# Reading the interface between a minibinder and a post-SET domain protein

The target was a post-SET domain-containing protein, and the sequence used may represent just one domain of it. Its binding site consisted mostly of loops, with a few helical residues among them.

Target sequence: MTVEQVPHWAQPSHPNFITIKTYKEGSFSKYASASNPVSANTVVADFSAATPASEKAYSSVQVSETDHIELNSDLLYANHSCNPNVVFDTDKGEVRTVRNIQEGEPITFNYLSTEWDMAQAFKCECGSDNCLGEIQGARYVPTKVLSGQFINSHIRRLQEKRDAAAGKA

Starting minibinder, 81 residues: QSQIERLRQALEKIKTLEELYKFLVYLQKQAGQKEMRIESLEEKLKNGGSEAIEQKLQEAQEEAAELEEFIEEVIEIIKSQ

Predicted structure:
């Protein structure tokens, strides 16, 4: 990868679903914006461009209790929301909408649905009523807090292991 | 401790150009989150704002400006490689 080729994939990677936009002209901001309206419960992407990641990184997605992938696509620009409009289903290898999405709407998923213990914690700015404030990974969030949302099977298994260990006499 | 201090500590641990590019994408996404919050607060002000909302907006704008300066710094580091 050369200095002049970031990202290393051809853009747009998902022209019918993702348009990369900036929030303000002249800023460095970038986000994944919906190219078209999409109905709830629609599969909108897969992970066909993904490669194994040797370790977790700012760009990687956790897909099992131990494994991570690099997405190698515009899906990377999907930000976190505590009240998201898509899920990244790592068992099925797909991105699926969980509500109707309007054209231009930011595409978001809950990072806690895939990430157990993130390389870099950050302050969440999503503004939702259920916003957690700081996002560090599902490891740091009680199971009840996430019980109403989509959670990948590897996160559910890790929650169970943590809770069992904490509950032992 | 500020977000910028945490990000600067993260930058110090980066060893490769590839890692630096991944960090840049992450920063650009964080800048997007800041702008989204600013838009939300501006909307609230239009609908009957308060001094508390104005202060939150000013803080968010200052944080966004700091992050943009930091991103520019990272870009200059990349260009120097």
């Amino acid at each position: 990868m050369t200095v002049e080729q970031v990202p290393h994939w051809a853009q747009p990677s998902h022209p019918n679903f993702i348009t990369i936009k900036t929030y303000k002209e002249g800023s460095f901001s970038k986000y994944a914006s919906a190219s078209n309206p999409v109905s709830a419960n629609t599969v909108v992407a897969d992970f066909s461009a993904a490669t194994p990641a040797s370790e977790k990184a700012y760009s990687s997605v956790q897909v099992s209790e131990t494994d991570h992938i690099e997405l190698n696509s515009d899906l990377l620009y999907a930000n976190h929301s505590c009240n998201p409009n898509v899920v990244f289903d790592t068992d099925k290898g797909e991105v699926r909408t969980v509500r109707n999405i309007q054209e231009g709407e930011p595409i978001t998923f809950n990072y806690l649905s895939t990430e157990w213990d993130m390389a870099q914690a950050f302050k969440c700015e999503c503004g939702s009523d259920n916003c957690l404030g700081e996002i560090q990974g599902a490891r740091y969030v009680p199971t009840k807090v996430l019980s109403g949302q989509f959670i990948n099977s590897h996160i559910r298994r890790l929650q169970e292991k943590r809770d069992a260990a904490a509950g032992k006499a | 401790q500020s977000q910028i201090e945490r990000l600067r500590q993260a930058l110090e641990k980066i060893k490769t150009l590839e890692e630096l590019y991944k960090f840049l994408v992450y920063l650009q996404k964080q800048a997007g989150q800041k702008e989204m919050r600013i838009e939300s607060l501006e909307e609230k002000l239009k609908n009957g704002g308060s001094e508390a909302i104005e202060q939150k907006l000013q803080e968010a704008q200052e944080e966004a400006a700091e992050l943009e300066e930091f991103i520019e710094e990272v870009i200059e580091i990349i260009k120097s490689q």

All structures and binding outcomes here were computed predictions, not assay measurements. Initially, the binder's second helix made most of the contacts, with its third helix alongside. Each design made one substitution in the incumbent, meaning the best binder up to that point, and was compared with it.

## The target's Phe122 and Phe28 loops

Q30R replaced binder Gln30, on helix 2, which rested against target Phe122. The substitution was predicted to be neutral, and the starting binder remained the incumbent. Arginine lay against the same ring, so its extra length and charge apparently added little.

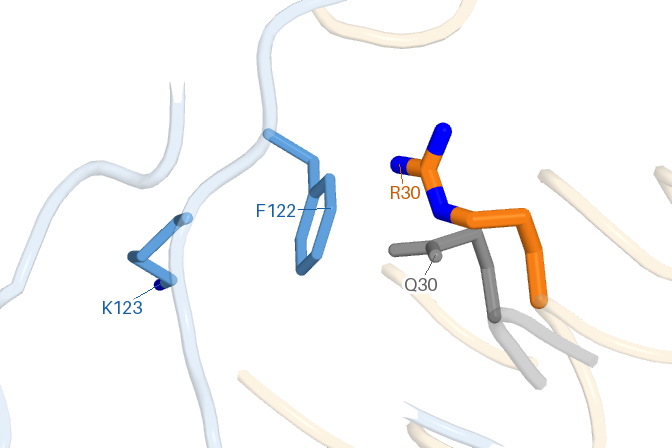
Q30R beside target Phe122 and Lys123, with the old side chain in gray, the new one in orange and target residues in blue. Here and below, any dashes link polar atoms that lie close in one sampled model; the discussion ignores those that don't recur across predictions.

E68D shortened binder Glu68, on helix 3, which touched target Ser27 and Phe28 and hydrogen-bonded to the Phe28 backbone. This design scored above the incumbent and replaced it. Aspartate kept only the packing against Phe28, but the whole binder shifted: its Ala10, Glu18 and Tyr21 now reached target Tyr58, His8 and Pro7, respectively. Binder Glu19 also moved away from the like-charged target Glu55, while binder Arg6 lost a salt bridge to target Glu134. The benefit may have come from this reseating more than from any local contact.

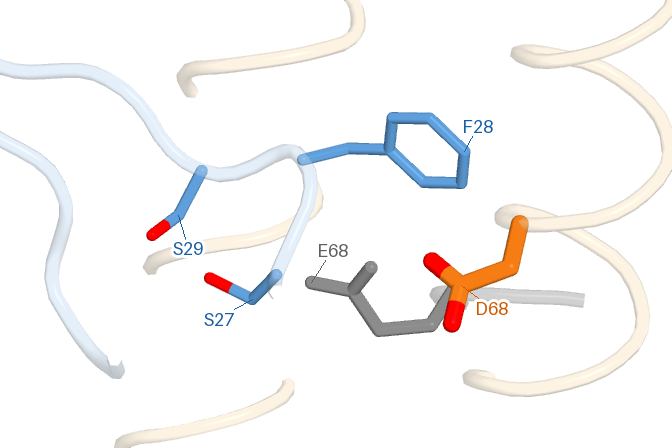
E68D with target Ser27, Phe28 and Ser29.

D68L put leucine in place of that aspartate, which lay against target Phe28. The design was predicted to bind worse, so Asp68 stayed. Leucine still touched the ring, and the contacts did not explain the loss. Although a hydrophobic residue is a natural partner for phenylalanine, a short, polar side chain may have suited this loop better.

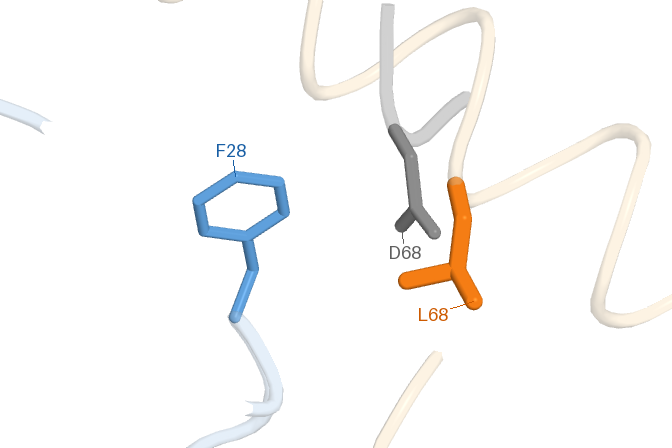
D68L next to target Phe28.

Q28D altered binder Gln28, on helix 2, which lay along target Phe28, Ser29 and Lys30 and shared a main-chain hydrogen bond with Lys30. The result was a large predicted loss, and glutamine was retained. Aspartate touched only Lys30, without the hydrogen bond, and binder Tyr21 lost its contacts with target Pro7, Trp9 and Tyr77. The shorter side chain probably could not span the loop, unsettling the helix further along.

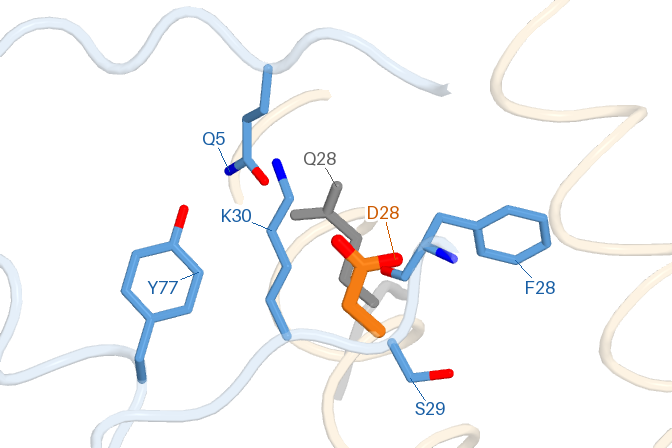
Q28D among target Phe28, Ser29, Lys30 and Tyr77.

## The target's N-terminal segment and Glu125 loop

Y21R exchanged binder Tyr21, on helix 2, whose ring nestled among target Val6, Pro7 and Trp9 and which hydrogen-bonded to target Tyr77. It scored below the incumbent and was dropped. Arginine merely grazed target Gln5, and binder Glu18 parted from target His8. A flexible, charged chain was presumably a poor substitute for a flat ring in this largely hydrophobic patch.

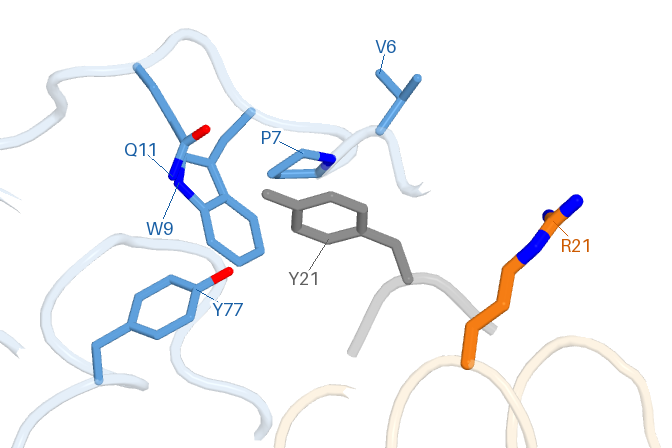
Y21R with target Val6, Pro7, Trp9, Gln11 and Tyr77.

M36R changed binder Met36, near the end of helix 2, which contacted target Tyr23 and Glu125. It was predicted to be beneficial and joined E68D in the incumbent. Arginine stayed against Tyr23 and hydrogen-bonded to the Glu125 backbone. Elsewhere, binder Tyr21 and Leu24 picked up target Val3, and binder Tyr26 reached target Gln120. The likely advantage was a long side chain that could also donate a hydrogen bond. Despite the opposite charges, no salt bridge was modelled between Arg36 and Glu125.

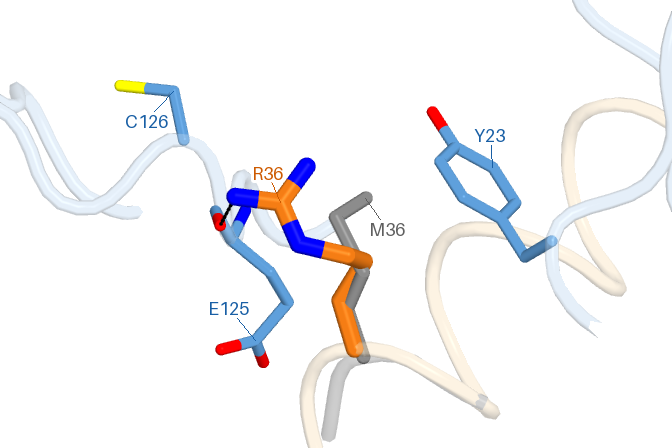
M36R beside target Tyr23, Glu125 and Cys126.

E54Q removed the charge from binder Glu54, a helix 3 residue with no lasting contact with the target. The design scored about level with the incumbent and was not adopted. Glutamine also stayed clear of the target, which probably explained the indifference. A new contact between binder Arg36 and target Cys126 brought no evident benefit.

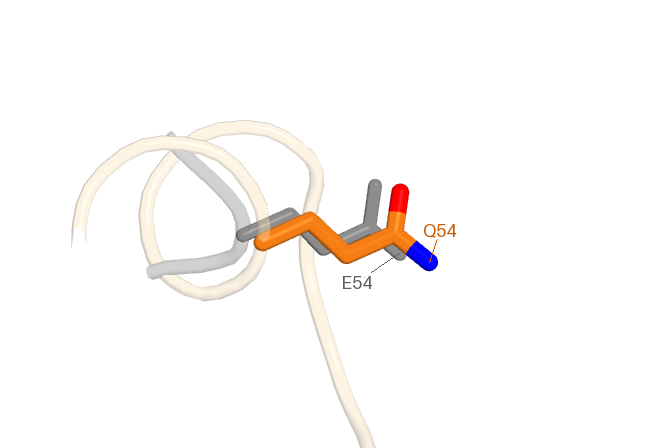
E54Q, with no target residue near enough to draw.

Y21K returned to binder Tyr21, which by now touched target Val3, Val6, Pro7 and Trp9 and hydrogen-bonded to target Gln11 and Tyr77. The substitution was predicted to be deleterious, so tyrosine stayed. Lysine reached Val6 and hydrogen-bonded to the backbone of target Gln5, but gave up the other partners. As with arginine, length and charge seemed unable to replace the broad ring and its hydroxyl.

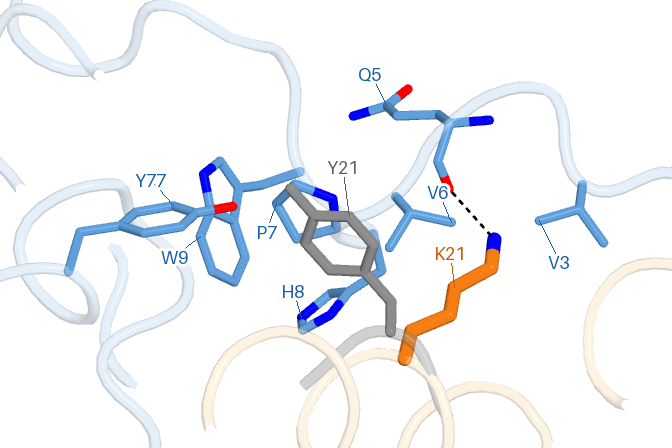
Y21K among target Val3, Gln5, Val6, Pro7, Trp9 and Tyr77.

R36T put threonine at binder position 36, where arginine linked target Tyr23 with the Glu125 backbone. This design scored far below the incumbent and was discarded. Threonine hydrogen-bonded to Tyr23 but no longer reached Glu125, and distant contacts with target Val3, Val6 and His8 disappeared. Both methionine and arginine had spanned Tyr23 and Glu125, suggesting that reach mattered. Threonine's weaker preference for helices may have added to the cost.

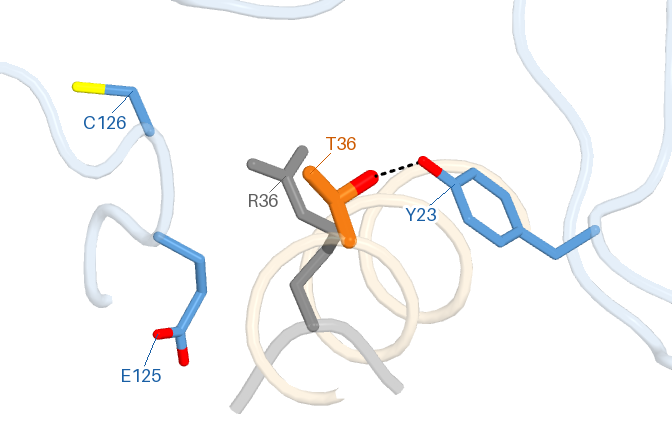
R36T with target Tyr23, Glu125 and Cys126.

## Target Tyr58, Val3 and the surface around Glu70

F23P replaced binder Phe23, within helix 2, which leaned on target Tyr58. It was predicted to be severely damaging and was not kept. Proline made no stable target contact, and binder Tyr21 traded target Val3, Val6 and Tyr77 for His8, Glu70 and Leu76. Proline lacks the backbone NH needed for helical hydrogen bonding, so it probably distorted the main binding helix. This design could not separate that effect from the loss of the aromatic contact.

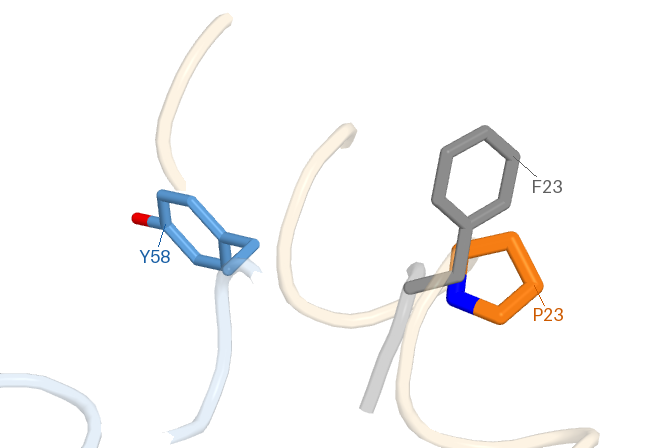
F23P next to target Tyr58.

I78L swapped binder Ile78, which touched target Val3 from helix 3, for its isomer. Predicted binding was essentially unchanged, and the incumbent stood. Leucine did not hold a target contact, binder Tyr21 and Leu24 also let go of Val3, and binder Lys79 lost its main-chain hydrogen bond to target Met1. Contacts at the very tip of the target therefore appeared dispensable.

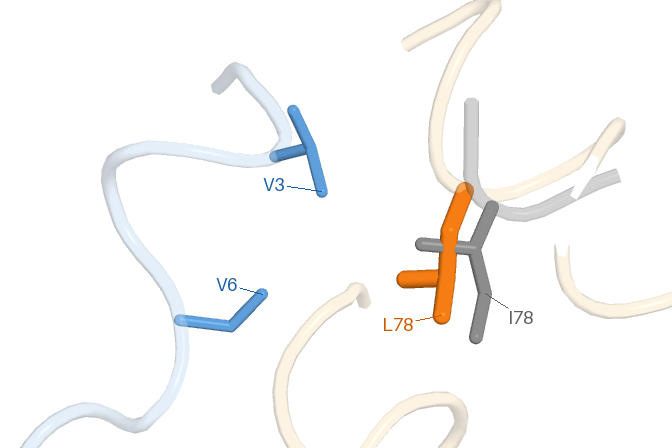
I78L with target Val3 and Val6.

K22L changed binder Lys22, on helix 2, which contacted target Ser59, Glu70 and Leu76 and formed a salt bridge with Glu70. The substitution was predicted to be tolerated, without a gain, so lysine remained. Leucine kept Ser59 and settled against target His8 and Trp9. This aromatic packing may have offset the lost salt bridge, or that bridge may have contributed little in the first place.

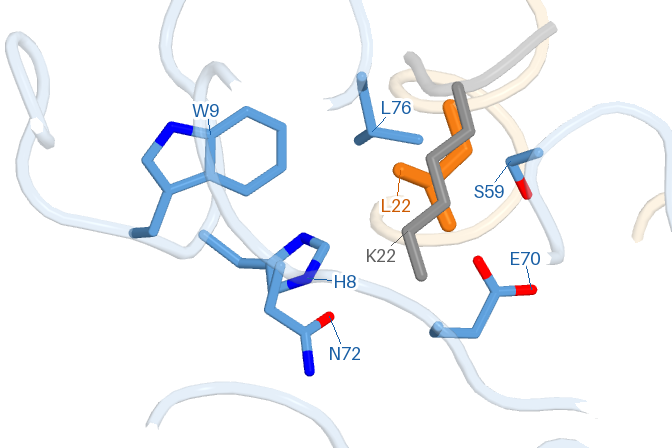
K22L among target His8, Trp9, Ser59, Glu70 and Leu76.

E19Q neutralized binder Glu19, on helix 2, which had no persistent partner on the target. The design was predicted to bind about as well as the incumbent and was not carried forward. Glutamine found no partner either, although binder Lys22 gained a hydrogen bond to target Asn72. Since Glu19 had already moved away from target Glu55, there was probably little repulsion left to relieve.

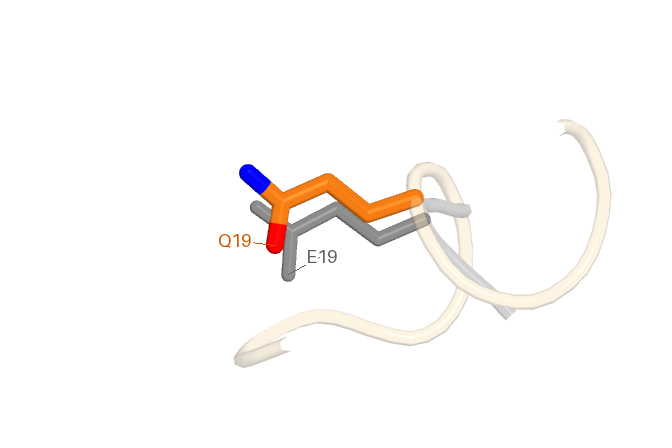
E19Q, with no target residue close enough to appear.

## Around target Lys30 and His8

Q28D was tried again, now in the binder carrying Arg36. Here binder Gln28 lay along target Phe28, Ser29 and Lys30 and hydrogen-bonded to the backbones of Phe28 and Lys30. The design was predicted to bind far worse and was rejected. Aspartate kept the main-chain bond to Lys30 and even formed a salt bridge with it, but lost Phe28 and Ser29. Binder Tyr21 again parted from target Trp9. In both backgrounds, covering the loop seemed to matter more than offering Lys30 an opposite charge.

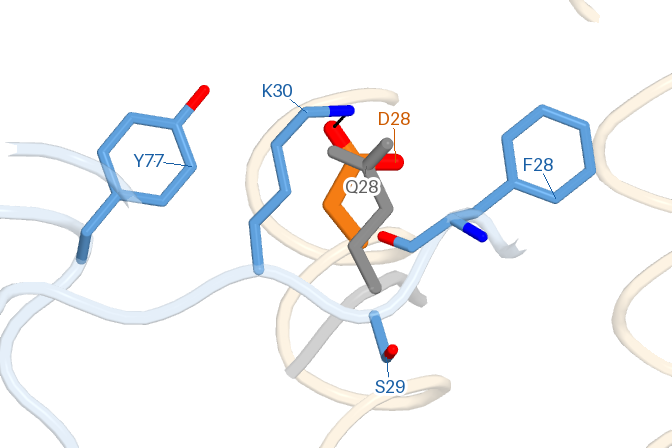
Q28D beside target Phe28, Ser29, Lys30 and Tyr77.

E18Y placed a ring at binder position 18, on helix 2, where glutamate touched target His8. It gave neither a predicted gain nor a loss, leaving the incumbent in place. Tyrosine contacted target His8 and Trp9 and hydrogen-bonded to Asn72. However, binder Leu17 lost target Val6, binder Tyr21 lost target Pro7, and binder Gln33 lost its hydrogen bond to the target Glu125 backbone. These changes may simply have cancelled out.

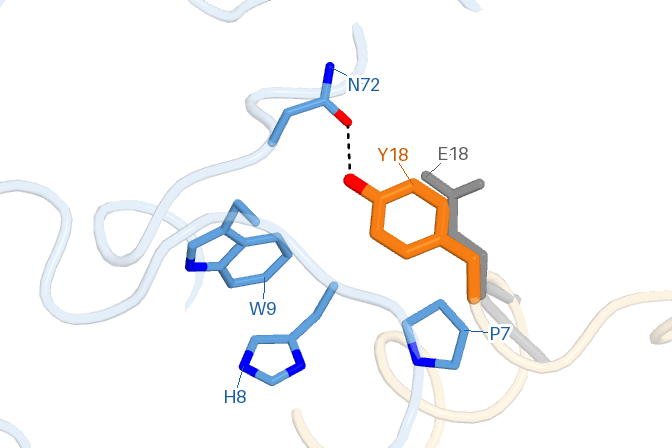
E18Y with target Pro7, His8, Trp9 and Asn72.

## The interface as a whole

The best design was E68D+M36R. It scored above the starting binder, and its interface was predicted with confidence.

Final sequence: QSQIERLRQALEKIKTLEELYKFLVYLQKQAGQKERRIESLEEKLKNGGSEAIEQKLQEAQEEAAELDEFIEEVIEIIKSQ

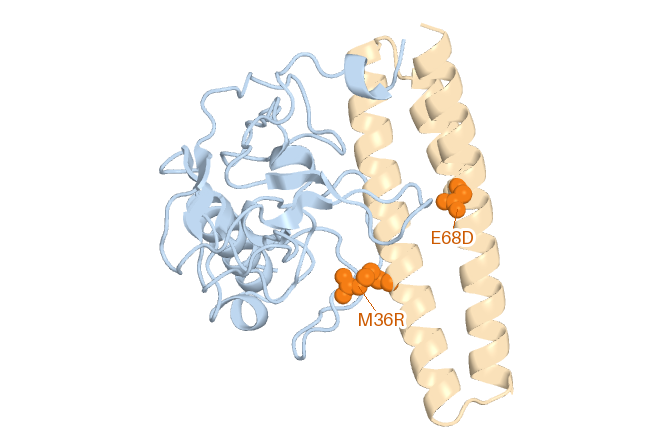
The final complex, with the target in pale blue, the binder in pale orange and the side chains changed by E68D+M36R as orange spheres.

The predictions favored an unbroken helix 2 with an aromatic residue at binder position 21, where tyrosine fitted against target Val6, Pro7 and Trp9 and hydrogen-bonded to Tyr77. They favored glutamine at binder position 28 to span target Phe28 through Lys30, and a long hydrogen-bond donor, arginine, at binder position 36 to link target Tyr23 with the Glu125 backbone. On helix 3, aspartate was preferred to glutamate or leucine at position 68, where it joined binder Ile71, Glu72 and Ile75 around target Phe28. Binder Val25 and Lys29 engaged the region around target Leu76 and Tyr77, but were never varied.

Binder positions 18, 19, 22, 30, 54 and 78 each tolerated the one alternative tried. What the predictions argued against was a basic residue at 21, proline at 23, and short side chains at 28 or 36, even when these offered a new salt bridge or hydrogen bond.